Biochemist: The target is a carrier domain-containing protein from Alphaproteobacteria, possibly just one domain of it. Its sequence is: MASDKGEAEITAWCVAHLAKGLRRPAEKIDPQAKFTRLGVDSAMAVYLVAELEEWLGRELAPELAFEYPTIATLARHLAGEPD

The starting design is a 94-residue minibinder: SSDDLYRKIRQFLSSVSRVFRLILALLEEEDEEKREEVVEEQDNFVSDVADLRERLREAEEEDERRQRRLWKRLLNLVKRFFKKLRKILNDDDD

Computed backbone of the complex, before any changes:
């Protein structure tokens, strides 16, 4: 099955999950801010990729969170990545 | 540089330990079977990480390609470790 998640949907999902994990309102999660400025350390970023992998139903390299260090760039990459 | 890589690994593993403690705190004290499974997975993870750290030390500074491959393997080990912990925590008796 081809991916049916677009950039906006992936962005919203990441915002919701980080808001829950950081115990912050979703409107305070800036998708353009680097994970480090959001308080997401390196292991939490790998955990986010593991969660994304489960939700998207495809294998994701954990280093993506370091190569694309904001929600916006990560979501854009995932929405455009060929299988 | 190799000093930057060793520093990144040390910092990353410290971060993994912090996330592990947060996950462990989600366990209730009455869930001894889940606690035993988590401890077993932690032991396996620690053993795998120790092997990778030794291989990285042997690779030294002249083999950046091998160092990059070992770093990616560490990241995958951590990802799989977190997924196994989530499965243990979410295991429901049907």
């Amino acid at each position: 099955m081809a991916s049916d998640k677009g950039e906006a949907e992936i962005t919203a999902w990441c915002v919701a999950h980080l808001a829950k994990g950081l115990r912050r309102p979703a409107e305070k999660i800036d998708p353009q801010a680097k994970f480090t400025r959001l308080g997401v350390d390196s292991a939490m970023a790998v955990y986010l990729v593991a969660e994304l992998e489960e939700w998207l139903g495809r294998e994701l390299a954990p280093e993506l969170a370091f190569e694309y260090p904001t929600i916006a760039t990560l979501a854009r990459h995932l929405a455009g990545e060929p299988d | 540089s190799s000093d930057d890589l060793y520093r990144k690994i040390r910092q990353f593993l410290s971060s993994v330990s912090r996330v592990f403690r947060l996950i462990l705190a989600l366990l209730e004290e009455e869930d001894e079977e889940k606690r035993e499974e988590v401890v077993e997975e932690q032991d396996n993870f620690v053993s795998d990480v120790a092997d990778l750290r030794e291989r990285l030390r042997e690779a030294e500074e002249e083999d950046e390609r091998r160092q990059r491959r070992l770093w990616k393997r560490l990241l995958n080990l951590v990802k799989r470790f977190f997924k196994k912990l989530r499965k243990i925590l979410n295991d429901d008796d049907d």

Where does it sit on the target?

Structural biologist: The structures and binding effects here are all inferred by computation, not observed. Binder helices 1 and 3 cover a mostly helical site. The target offers nonpolar A43, V46, Y47, A50, P62 and F66, bordered by acidic D41, E51, E53 and E54. Each variant is compared with the template, the best design so far.

Biochemist: What do the binder mutations R18K and F82L do together?

Structural biologist: R18 in helix 1 forms a salt bridge with target D41, and F82 in helix 3 rests against target A43, V46 and Y47. Predicted affinity falls sharply, and no reliable pose emerges. Leucine may cover that patch less well than a ring, but the two effects cannot be separated.

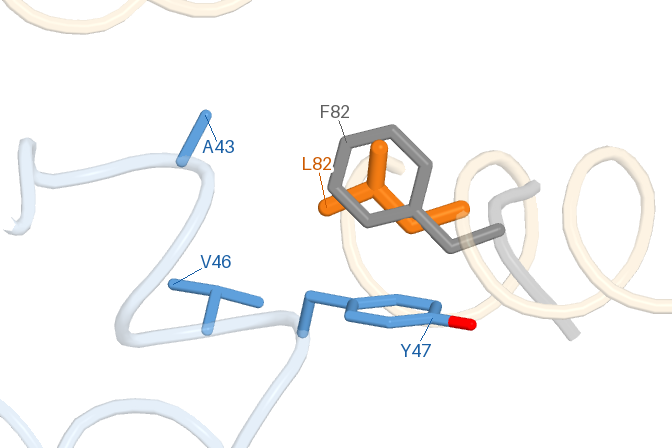
F82L, with the old side chain in gray, the new in orange, and target A43, V46 and Y47 in blue. Only one of the repeated predictions is pictured each time, with dashes for its possible hydrogen bonds; a bond that most other predictions lack is treated as absent in the text.

Biochemist: And Y6R?

Structural biologist: Y6, in helix 1, has no consistent target contact. The modelled interface improves, and this becomes the template. R6 makes no lasting contact either, although binder V78 now meets target V46. The contacts offer no direct explanation.

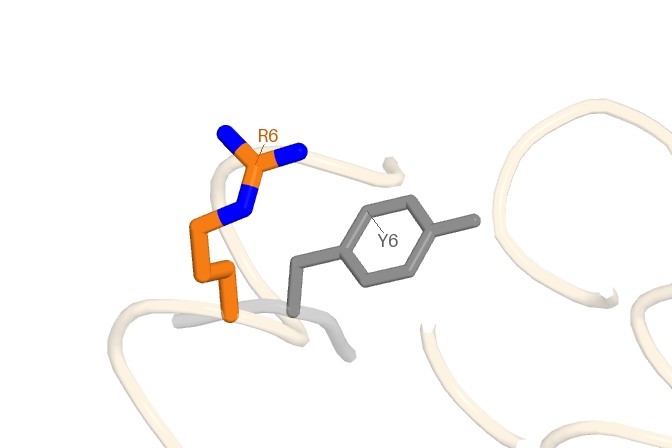
Y6R, with no target residue near enough to show.

Biochemist: What about L89R?

Structural biologist: L89, in helix 3, also lacks a regular partner on the target. Predicted affinity is essentially unchanged, so the template stays. The arginine only grazes target Y47, probably too lightly to matter.

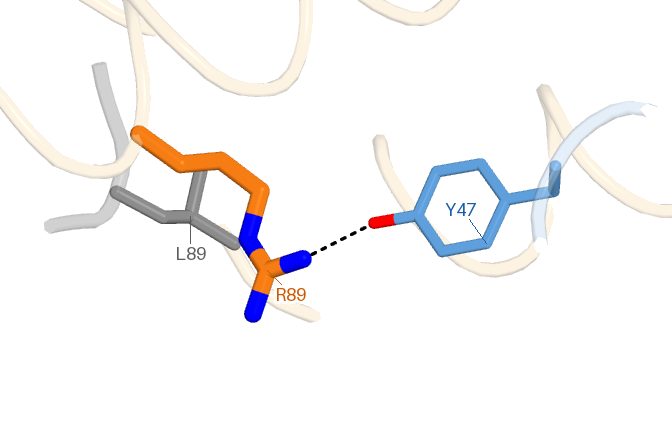
L89R beside target Y47.

Biochemist: How does K83E fare?

Structural biologist: K83 in helix 3 lies against target A50 and forms salt bridges with E53 and E54. The mutation is predicted to destabilize the complex severely, leaving its arrangement uncertain. Glutamate probably turns attraction to those acids into repulsion.

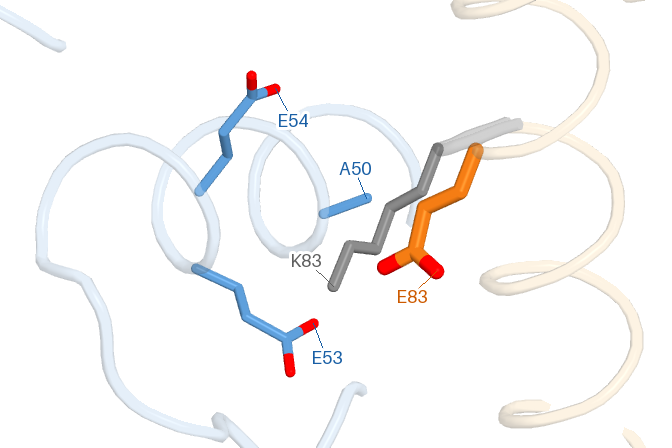
K83E with target A50, E53 and E54.

Biochemist: And F12N with V78W?

Structural biologist: F12 in helix 1 covers target S42, A43 and V46, while V78 reaches V46 from helix 3. The predicted loss is large, with no dependable pose. Asparagine may give up nonpolar packing, tryptophan may crowd the interface, or both.

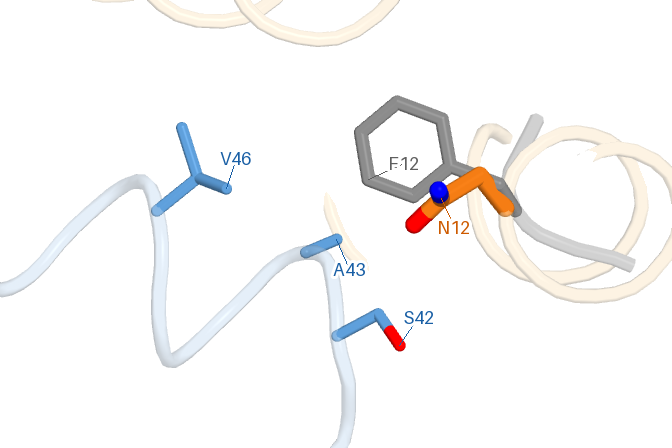
F12N with target S42, A43 and V46.

Biochemist: What happens with R18L?

Structural biologist: R18 pairs with target D41. Predicted affinity falls, so arginine stays. Leucine holds no stable contact, and losing the salt bridge is the likely cost.

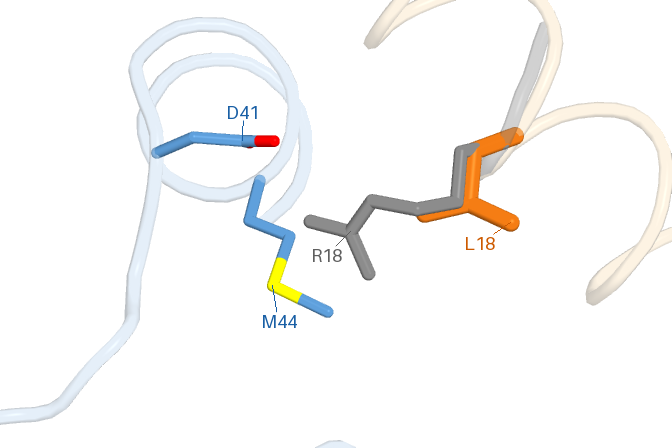
R18L near target D41 and M44.

Biochemist: And S15P combined with F82L?

Structural biologist: S15 in helix 1 hydrogen-bonds to target D41 and touches A43, and F82 covers target A43, V46 and Y47. The modelled interface deteriorates greatly, and the binder cannot be placed reliably. Proline removes the hydroxyl and may distort the helix. F82L again accompanies a large loss, but again not alone.

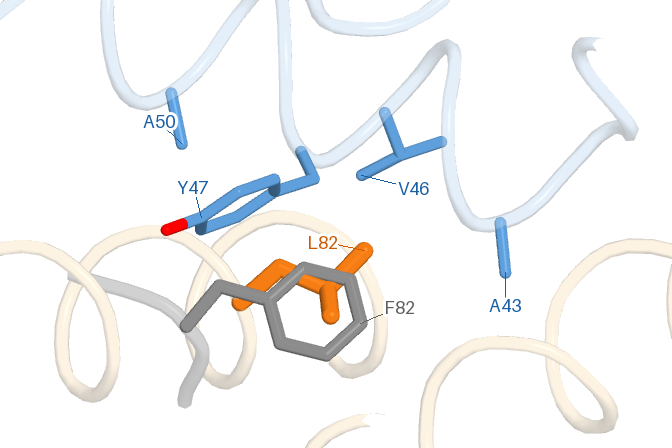
F82L, overlaid on the earlier design's pose, with target A43, V46, Y47 and A50.

Biochemist: What does L75R do?

Structural biologist: L75 in helix 3 nestles against target P62, E63 and F66. Predicted affinity falls steeply, without a trustworthy pose. Despite the nearby acid, the proline and phenylalanine rings probably need a nonpolar partner.

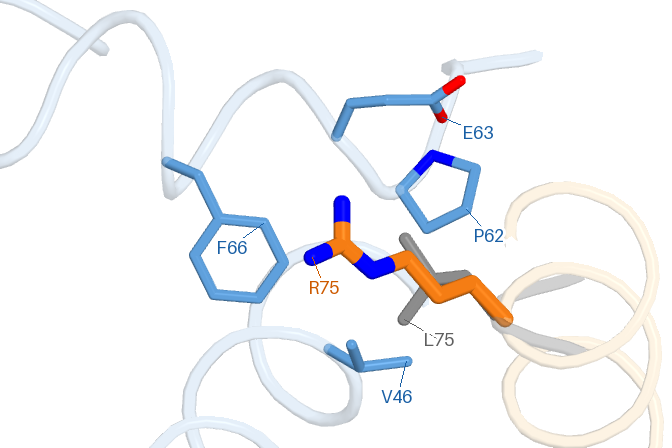
L75R, overlaid on the earlier design's pose, with target V46, P62, E63 and F66.

Biochemist: How about V19Y with V78M?

Structural biologist: V19 in helix 1 touches target A43, M44 and Y47, and V78 touches target V46. The pair is predicted to destabilize the complex. M78 keeps its contact, but Y19 misses target Y47, while binder V16 loses target A43 and binder K83 loses target A50. The added bulk may push the helices off the surface.

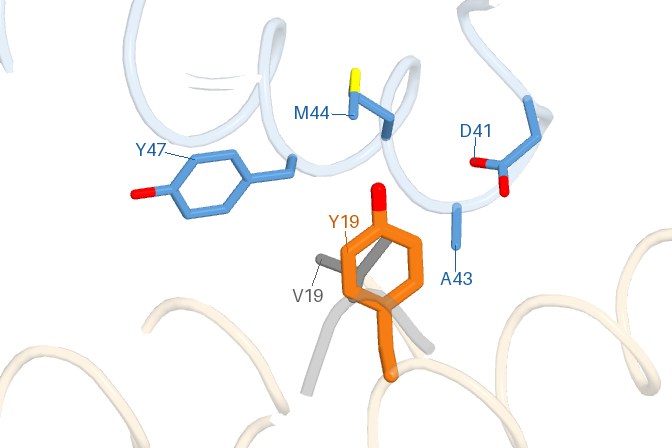
V19Y with target D41, A43, M44 and Y47.

Biochemist: And V78A with K87R?

Structural biologist: V78 leans on target V46, whereas K87, further along helix 3, has no persistent contact. This is a predicted gain, and both mutations enter the template. A78 only brushes V46 and R87 finds no steady partner, so the contacts do not explain it. Alanine's preference for helices might help, but neither mutation is isolated.

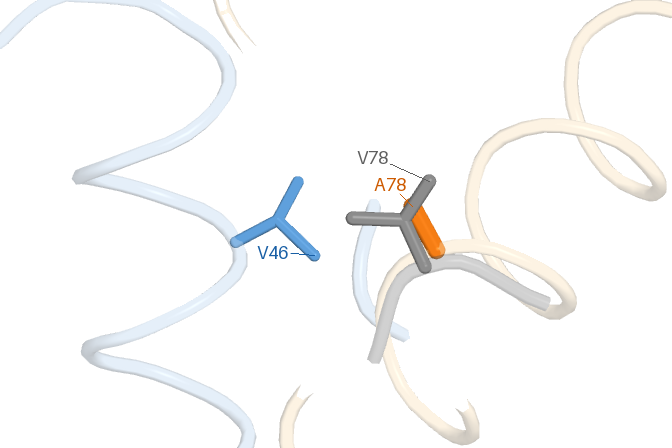
V78A beside target V46.

Biochemist: What about S15E with K83R?

Structural biologist: S15 sits against target D41 and A43. K83 touches target A50 and pairs with E53. Predicted affinity rises, and both are carried forward. E15 hydrogen-bonds to the backbone of target S42 and A43, which may outweigh the like charge of nearby D41. R83 leaves A50 but bridges to both target E53 and E54. Binder V19 and I23 also gain contact with target Y47, and binder K79 with target V46.

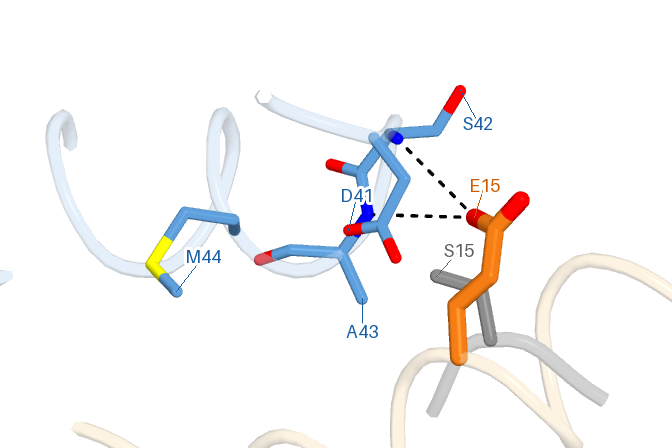
S15E with target D41, S42, A43 and M44.

Biochemist: And N76V with F82V?

Structural biologist: N76 in helix 3 touches target P62, and F82 spans target A43, V46 and Y47. The predicted loss is large, and no convincing pose remains. Valine may be too short to replace the ring, and it suits helices poorly, so either mutation could contribute.

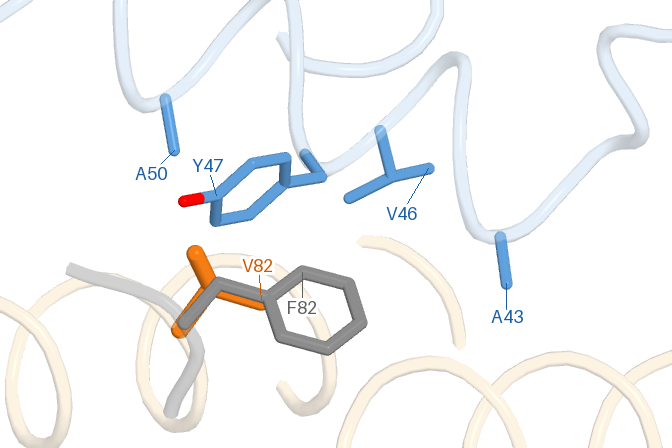
F82V with target A43, V46, Y47 and A50.

Biochemist: What does the reversal R83K do?

Structural biologist: R83 pairs with target E53 and E54. Predicted affinity holds about level, and the template keeps arginine. Lysine retains the bridge to E53, loses E54 and regains target A50. Either positive residue seems adequate, which points to S15E as the main source of the earlier gain.

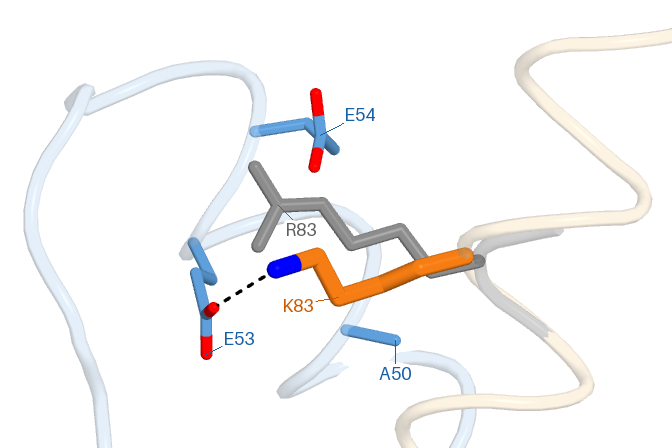
R83K with target A50, E53 and E54.

Biochemist: How do V16Y and L75F fare together?

Structural biologist: V16 in helix 1 contacts target A43, and L75 contacts target P62 and F66. The modelled interface deteriorates badly, with no well-defined pose. Aromatic rings may be too bulky at one or both positions.

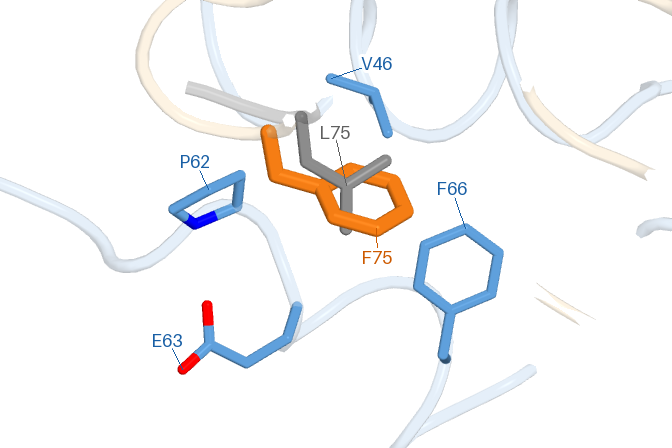
L75F with target V46, P62, E63 and F66.

Biochemist: And E15K?

Structural biologist: E15 lies beside target D41 and hydrogen-bonds to the backbone of S42 and A43. The mutation is predicted to destabilize the complex strongly. Lysine still touches D41, but forms no salt bridge and loses the hydrogen bonds. Accepting bonds from backbone amides, which its side chain cannot do, apparently matters more than complementing the neighbouring charge.

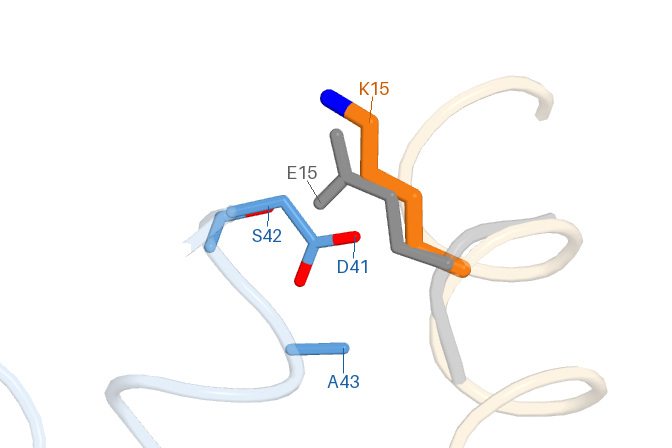
E15K with target D41, S42 and A43.

Biochemist: What about R86I?

Structural biologist: R86 in helix 3 forms a salt bridge with target E51. The mutation is predicted to stabilize the complex and joins the template. Isoleucine fits against target Y47, A50 and E51, and binder R83 now reaches A50 too. Nonpolar packing probably repays the loss of a salt bridge that competes with water.

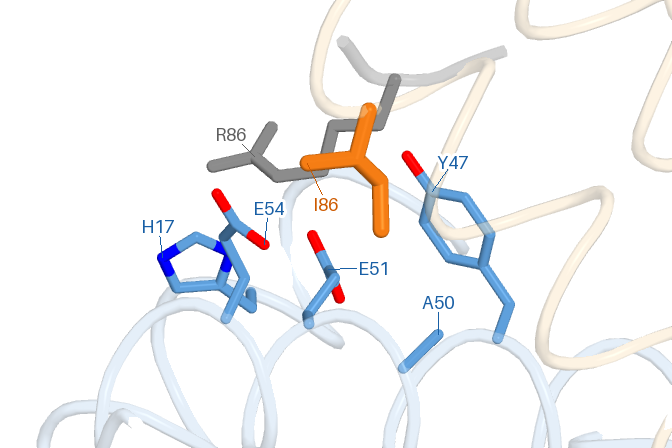
R86I with target H17, Y47, A50, E51 and E54.

Biochemist: Which design comes out best overall?

Structural biologist: The one carrying Y6R, S15E, V78A, K83R, R86I and K87R. Its modelled interface is confident and far better than the starting one. Its sequence is: SSDDLRRKIRQFLSEVSRVFRLILALLEEEDEEKREEVVEEQDNFVSDVADLRERLREAEEEDERRQRRLWKRLLNLAKRFFRKLIRILNDDDD

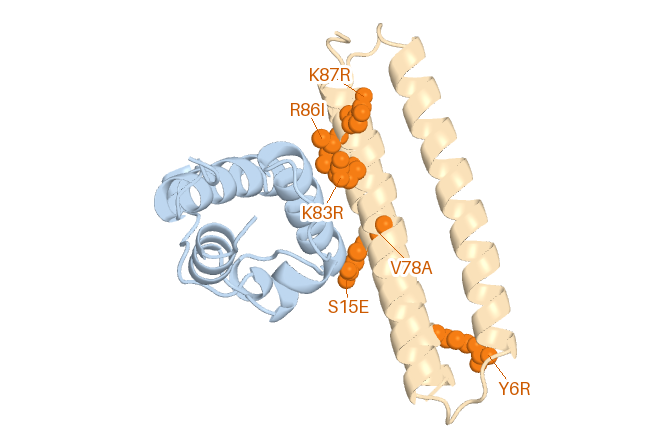
The final complex, with the target in pale blue, the binder in pale orange and the mutated side chains as orange spheres.

Biochemist: So what does this target want from a binder?

Structural biologist: The predictions favor a nonpolar center, with binder F12, V16, V19, I23, F82 and I86 over the target helix running through A43, V46, Y47 and A50, and binder L75 on target P62 and F66. Alanine suffices at binder position 78.

At the edges, they favor glutamate at binder position 15 for the backbone of target S42 and A43, and lysine or arginine at 83 facing target E53 and E54. Binder K79, never varied, engages target E53 and the L60 backbone. Arginine is preferred to leucine at binder position 18, although its salt bridge is absent from the final model.

They argue against lysine at 15, arginine at 75 and glutamate at 83. Shrinking F12 or F82, putting proline at 15, and adding bulk at 16, 19, 75 or 78 also look risky, though that evidence comes only from paired mutations.